User: The target is DNA-directed RNA polymerase subunit Rpo11.

Target sequence: MNRTMNIEIIKSDKNEMELKLDNLTIAEILRVYLNNQGIKFAAWRKEHPDKPIIFRVESSGKTVKKAINEAINLMKKDCDSLLKVLK

Starting minibinder sequence: MSKVERAFEAAKKLAEEYGLDAEVEKKEGEAILEFIASLSQLEAVEDLIEFLEQFSNKMLEESFQGPDTKPGEALFRITLFEQ

The two are predicted to dock like this:
């Protein structure tokens, strides 16, 4: 059973990162969270239906790694809030 | 009217049924569909992409923060290249 999304880092610098993602929904959710947090640039493109999504992030001030970690933590927090309601 | 043009006119009508205000731009060798959508409309966006995939294997899909988008929204751009 493979439930893990495939993620590959193509390029990584202090303020710039490119990722390959294989799920459009996850890519768009990440893009929204990053932009809501005020990232300099977050966007993705899919150049062919059979190819992975290329996700690009650029930051200023904080590093891209820190920005992505903060976005993911907010996603987890929102998911935890939902789980509390369901229990 | 070319096959791509017919597809984009149909895609524009389909987008309007989903409540998306889509614009079509035609250029030499390509056609572009643009619209703003929120996360709650992502299923509609995926339906439009699936519809357009029927007409060409050469397609570019993009999502980014546009000048008129609010937090939680994206400017989606779908480009079909004529063969």
């Amino acid at each position: 059973m493979n439930r893990t999304m495939n993620i590959e880092i193509i390029k990584s610098d202090k303020n710039e990162m490119e990722l390959k993602l294989d799920n459009l929904t996850i890519a768009e959710i990440l893009r929204v969270y990053l932009n809501n947090q005020g990232i300099k640039f977050a966007a993705w493109r899919k150049e062919h239906p059979d190819k992975p999504i290329i996700f690009r992030v650029e930051s200023s001030g904080k590093t891209v790694k820190k920005a992505i970690n903060e976005a993911i933590n907010l996603m987890k927090k929102d998911c935890d809030s939902l789980l509390k309601v369901l229990k | 009217m070319s096959k791509v043009e017919r597809a984009f006119e149909a895609a524009k009508k389909l987008a309007e049924e989903y409540g998306l205000d889509a614009e079509v731009e035609k250029k030499e060798g390509e056609a572009i569909l643009e619209f703003i959508a929120s996360l709650s409309q992502l299923e509609a966006v995926e339906d439009l992409i699936e519809f357009l995939e029927q007409f060409s294997n050469k397609m570019l899909e993009e999502s980014f923060q546009g000048p008129d988008t609010k937090p939680g929204e994206a400017l989606f751009r779908i480009t079909l290249f004529e063969q």

Expert: Every structure and binding effect described here is a computational prediction, not a measurement.

User: Relative to the starting design, is the binder's Glu61 to Val variant predicted to bind more tightly or more loosely?

Expert: More tightly, so it becomes the current lead. Position 61 lies in the binder's third strand, and both residues make a backbone hydrogen bond with the target's Lys46. Glutamate rests its side chain against that lysine, whereas valine packs on the target's Trp44, and the binder's Leu60 gains contact with target Arg45. Valine probably helps because it favors strands and offers the tryptophan a nonpolar surface.

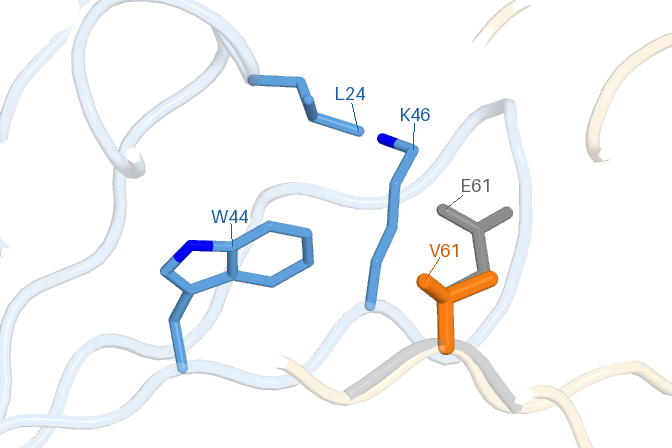
Glu61 to Val near the target's Leu24, Trp44 and Lys46, with the old side chain gray, the new one orange and target residues blue. The close-ups each come from a single predicted structure, whose polar contacts are dashed; only those that persist from model to model count as bonds in the text.

User: Is the Met59 to Lys variant expected to bind less or more avidly than the current lead?

Expert: Far less avidly, by prediction. Met59, in the same strand, only grazes the target's Lys46, Glu47 and His48. Lysine grazes those and Pro49, so the contacts don't explain the drop. A positive charge close to the target's Lys46 may be unfavorable.

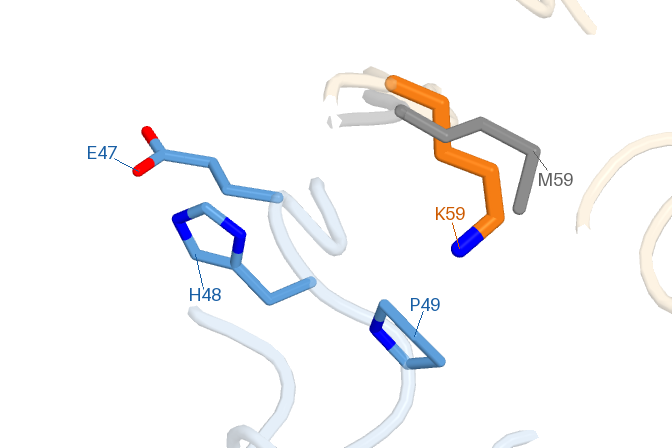
Met59 to Lys beside the target's Glu47, His48 and Pro49.

User: Hypothetically, would Leu42 to Val make binding worse or better?

Expert: Worse, in the prediction. From the binder's second helix, Leu42 lies against the target's helical residues Leu24, Thr25 and Glu28. Valine touches only the last two, and probably fills the space between the helices less well.

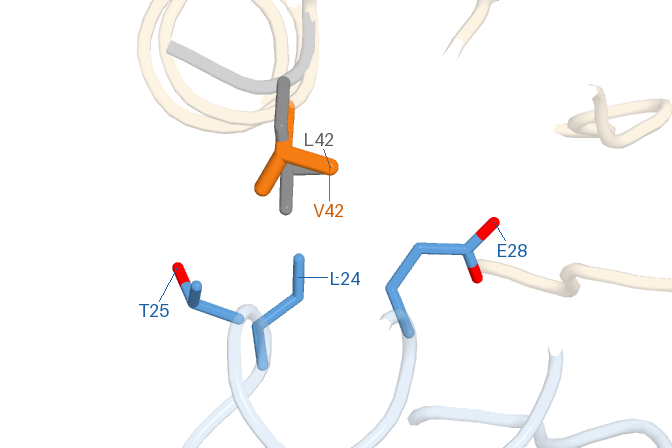
Leu42 to Val with the target's Leu24, Thr25 and Glu28.

User: Ala74 to Ser: keep or toss, going by predicted binding?

Expert: Keep. Predicted binding improves greatly, and this variant is now the current lead. Ala74, in the binder's fourth strand, hardly reaches the target's Glu28 and Arg31, while serine hydrogen bonds to both. A hydroxyl can donate to a carboxylate and accept from an arginine, which likely accounts for the gain.

Other contacts shift too. The binder's Gln65 moves its hydrogen bond from target Arg31 to Asn35, Phe64 packs on target Ala43, and the Gly72 backbone bonds to target Asn36. Leu42 loses target Leu24, so that particular contact appears dispensable.

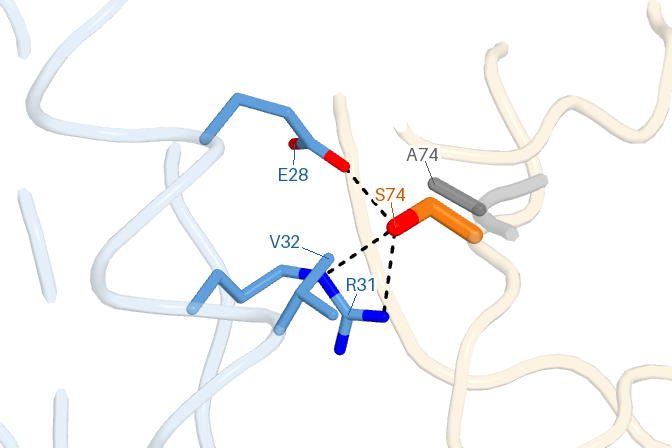
Ala74 to Ser with the target's Glu28, Arg31 and Val32.

User: Say whether Phe76 to Tyr raises predicted binding.

Expert: It doesn't; predicted binding is about flat, and phenylalanine stays. Phe76, also in the fourth strand, packs against the target's Glu28 and Trp44. Tyrosine keeps the Glu28 contact and adds a hydrogen bond to it, but loses Trp44. The gain and loss may cancel.

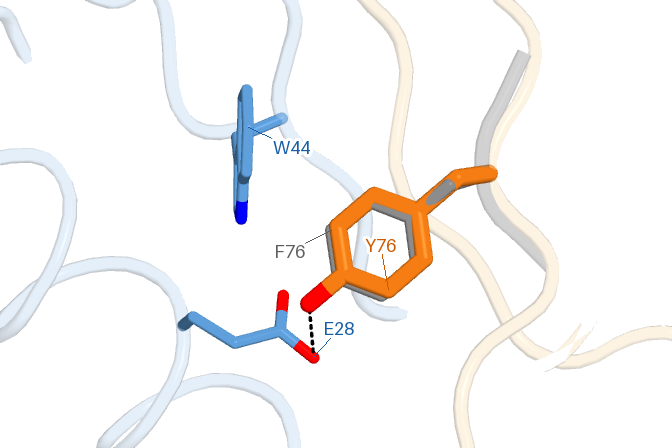
Phe76 to Tyr beside the target's Glu28 and Trp44.

User: Is it true, as my colleague thinks, that the Gly72 to Thr variant is predicted to bind more poorly than the current lead?

Expert: No, predicted binding is comparable, and the lead is unchanged. Gly72, in a binder loop, hydrogen bonds through its backbone to the target's Asn36. Threonine gives up that bond and only brushes Val32 and Asn36, but the backbone of the binder's Pro71 gains a bond to target Asn35. The loop seems able to trade one anchor for another.

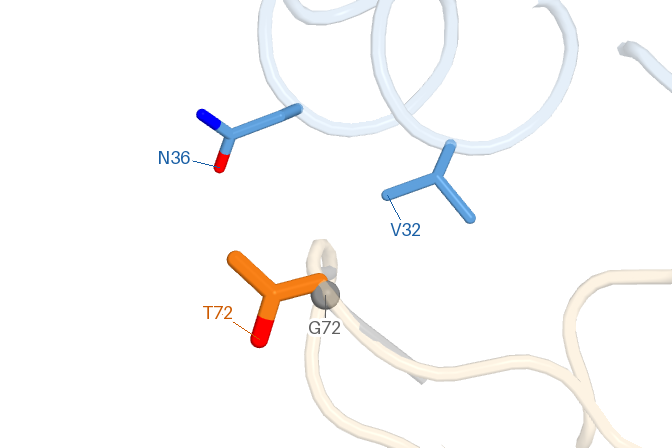
Gly72 to Thr near the target's Val32 and Asn36.

User: Against the current lead, is the Glu53 to Trp variant modelled as a tighter or a looser binder?

Expert: Neither; modelled affinity is about the same, so glutamate remains. Glu53, in the second helix, touches Pro49 in a target loop. Tryptophan covers His48 as well, but the binder's Asn57 loses its backbone hydrogen bond to that histidine, perhaps offsetting the extra packing.

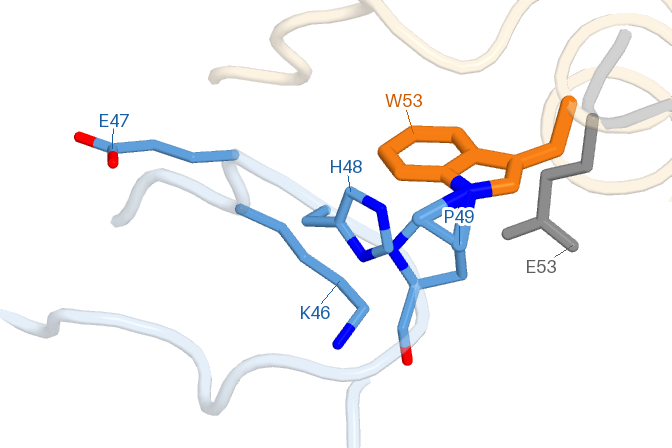
Glu53 to Trp with the target's Lys46, Glu47, His48 and Pro49.

User: Would the Leu42 to Ala variant be predicted to bind less or more avidly than the current lead?

Expert: Much less avidly, the prediction says. Leucine packs on the target's Thr25 and Glu28, while alanine makes no lasting contact. Hydrogen bonds from the binder's Asn57 to target His48 and from Gln65 to target Asn35 also disappear. Together with the valine result, this suggests that position 42 needs enough nonpolar bulk to seat the helix.

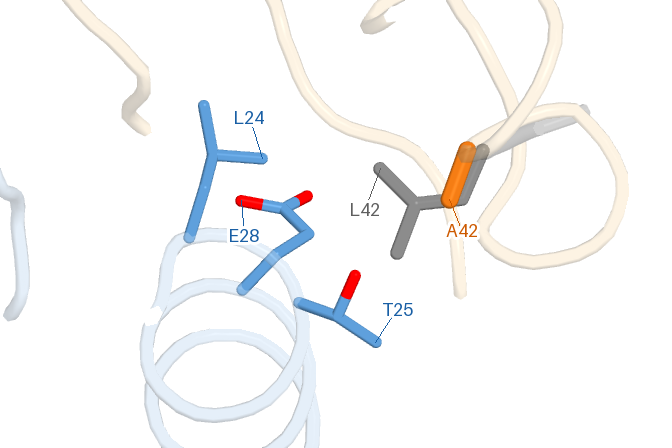
Leu42 to Ala with the target's Leu24, Thr25 and Glu28.

User: Suppose we change Met59 to Gln. Would predicted binding be worse or better?

Expert: Neither, so the substitution is not carried forward. Glutamine packs on the target's Pro49, where methionine only skims Lys46, Glu47 and His48. Its tolerance fits the idea that lysine's charge, more than its length, is the problem here.

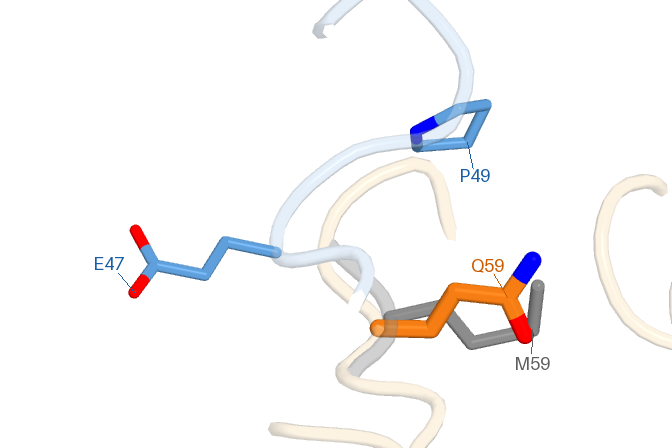
Met59 to Gln near the target's Glu47 and Pro49.

User: Leu39 to Met: keep or toss, on computed binding?

Expert: Toss; computed binding worsens. From a binder loop, Leu39 nestles against Glu28, Ile29 and Val32 on the target's helix. Methionine touches the same residues, so the contacts leave the loss unexplained. Branched leucine may simply fit better than a flexible chain.

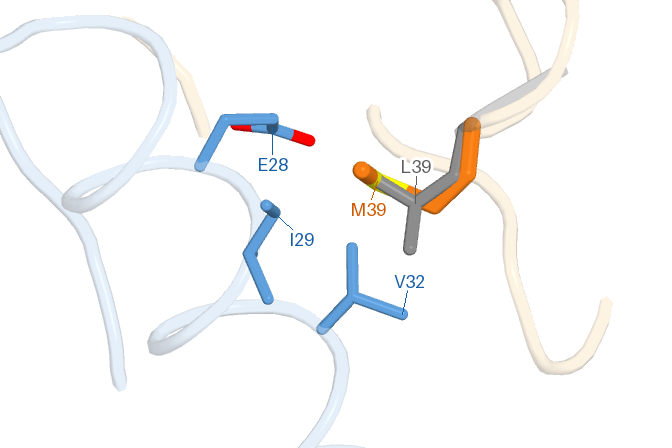
Leu39 to Met against the target's Glu28, Ile29 and Val32.

User: Say whether Glu53 to Gln is predicted to strengthen binding.

Expert: It isn't; predicted binding stays level, and the lead stands. Both side chains rest on the target's Pro49, a contact that apparently doesn't need the negative charge.

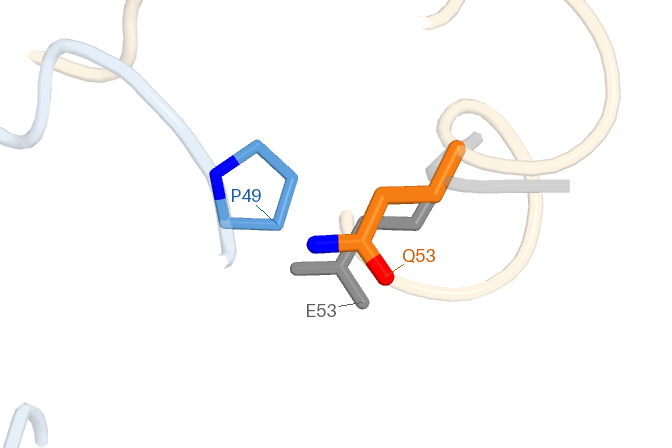
Glu53 to Gln beside the target's Pro49.

User: My colleague expects the Glu46 to Gln variant to bind more poorly than the current lead. Do the predictions agree?

Expert: No, they put the two about even, and glutamate is retained. In the binder's second helix, either residue packs on the target's Leu24 and hydrogen bonds to Thr25, which an amide can do as readily as a carboxylate. The binder's Phe64 loses its packing on target Ala43 at no evident cost.

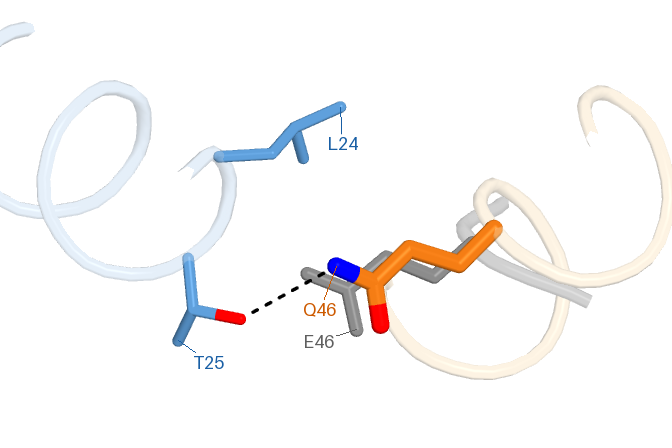
Glu46 to Gln with the target's Leu24 and Thr25.

User: Is the Phe64 to Pro variant predicted to be tighter or looser than the current lead?

Expert: Far looser, by prediction. Phe64, in the third strand, packs on the target's Ala43; with proline, the binder has no reliable placement on the target. Proline lacks a backbone NH and restricts the chain, so it probably distorts the strand right beside the binder's Ser63, which pairs with target Trp44.

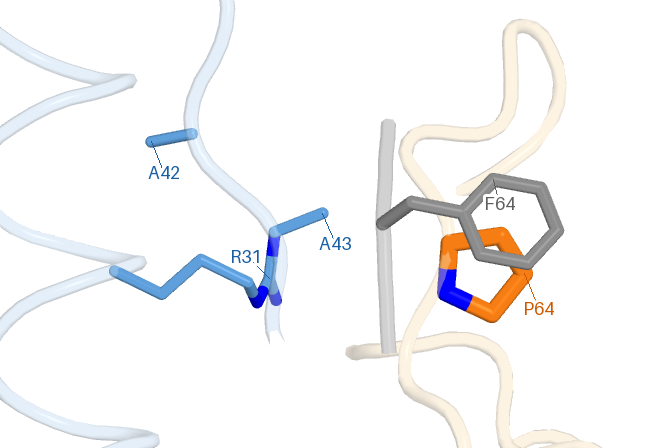
Phe64 to Pro near the target's Arg31, Ala42 and Ala43.

User: Does the Leu60 to Ala variant bind less or more avidly than the current lead in the models?

Expert: About equally avidly in the models, so leucine stays. From the third strand, Leu60 touches the target's Arg45 and Glu47. Alanine retains only Glu47, but the binder's Glu62 now packs on Arg45 and may compensate.

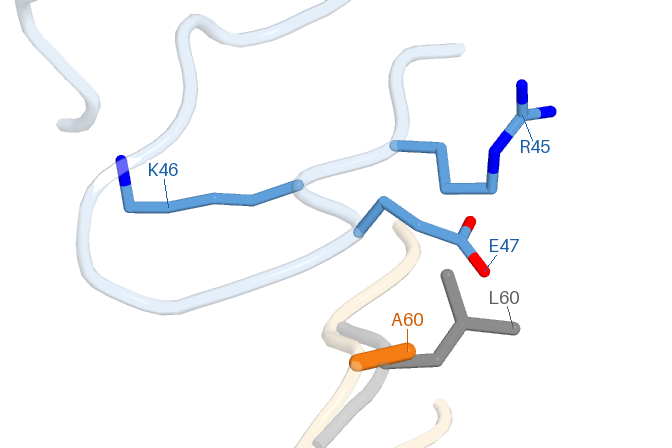
Leu60 to Ala with the target's Arg45, Lys46 and Glu47.

User: Hypothetically, would Met59 to Ser make predicted binding worse or better?

Expert: Better, and this variant becomes the current lead. Like methionine, serine only lightly touches the target's Lys46, Glu47 and His48, and it also grazes Pro49. The larger changes are nearby. The binder's Glu53 forms a salt bridge with target Lys46, and Asn57 exchanges its backbone bond to target His48 for packing on His48 and Pro49. A small, neutral residue plausibly lets these neighbors settle against the target's loop.

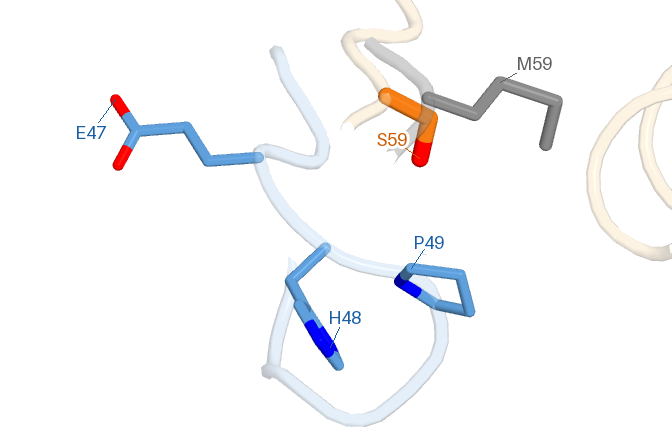
Met59 to Ser beside the target's Glu47, His48 and Pro49.

User: The binder's Glu46 to Leu: keep or toss, as far as predicted binding goes?

Expert: Either; predicted binding is essentially unaffected, and the lead keeps glutamate. Leucine still packs on the target's Leu24 but cannot hydrogen bond to Thr25, and the binder's Asn57 slips off target Pro49. The shared Leu24 contact may matter more than the hydrogen bond.

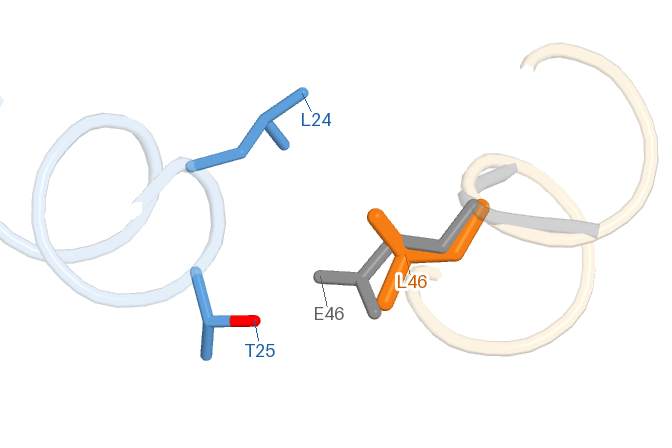
Glu46 to Leu with the target's Leu24 and Thr25.

User: Say whether Leu39 to Pro raises computed binding.

Expert: It doesn't; it lowers computed binding. Of leucine's target partners, Glu28, Ile29 and Val32, proline reaches only Val32. The binder's Gln65 gains packing on target Asn35, evidently too little to make up for it. With methionine also falling short, this patch seems to prefer leucine's reach and shape.

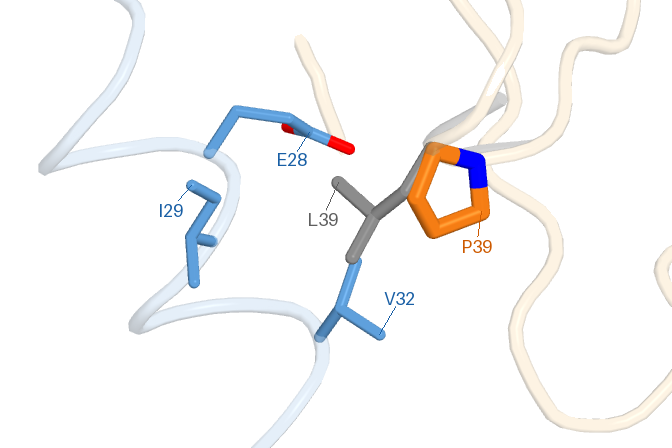
Leu39 to Pro against the target's Glu28, Ile29 and Val32.

User: Is my colleague right that the Phe64 to Asn variant is predicted to bind more poorly than the current lead?

Expert: No, predicted binding is similar, and the lead doesn't change. In this lead Phe64 only brushes the target's Arg31, Ala42 and Ala43, as does asparagine. The binder's Gln65 gains a hydrogen bond to target Arg31 and packing on Asn35. The ring appears expendable, which supports a backbone explanation for proline's effect.

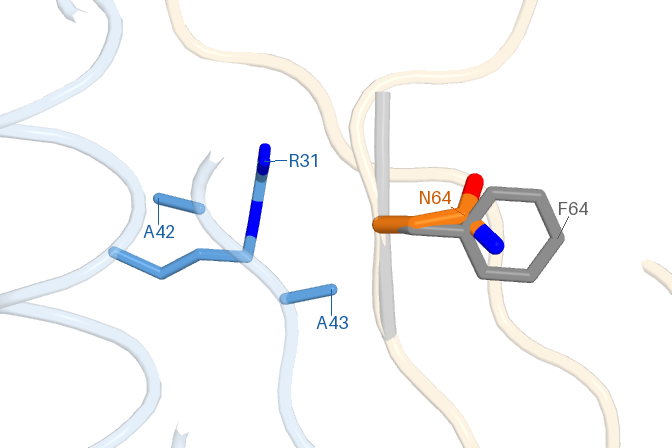
Phe64 to Asn near the target's Arg31, Ala42 and Ala43.

User: Which design comes out best overall?

Expert: The one combining Glu61 to Val, Ala74 to Ser and Met59 to Ser. It is predicted to bind far better than the starting design, with a confidently modelled interface.

Final sequence: MSKVERAFEAAKKLAEEYGLDAEVEKKEGEAILEFIASLSQLEAVEDLIEFLEQFSNKSLVESFQGPDTKPGESLFRITLFEQ

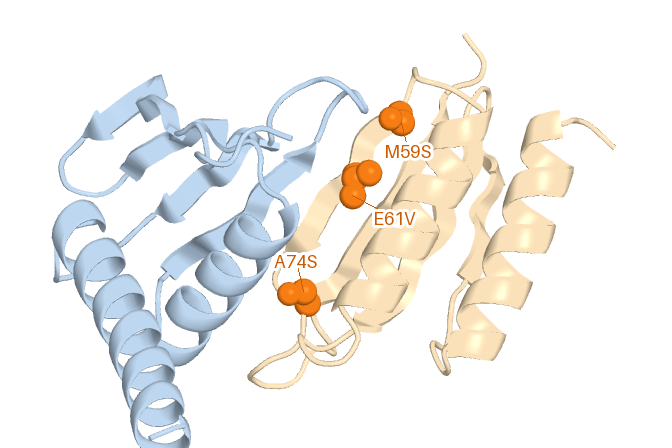
The whole final complex, with the target pale blue, the binder pale orange and the side chains that differ from the start as orange spheres.

User: What does this target want from a binder?

Expert: Against the target's helical surface, the predictions favor leucines at binder positions 39 and 42, covering Thr25, Glu28, Ile29 and Val32, and a small hydroxyl at 74 bonding to Glu28 and Arg31. Along the target's strand, they favor backbone pairing from binder positions 61 and 63 to Lys46 and Trp44, with nonpolar valine at 61 against the tryptophan. Near the target's loop, they favor small, neutral serine at 59, accompanied by a salt bridge from binder Glu53 to target Lys46.

Binder positions 46, 53, 60, 72 and 76 accept the substitutions tried with little predicted change, and 64 accepts asparagine. The predictions argue against shrinking the side chain at 42, methionine or proline at 39, lysine at 59, and proline in the pairing strand at 64.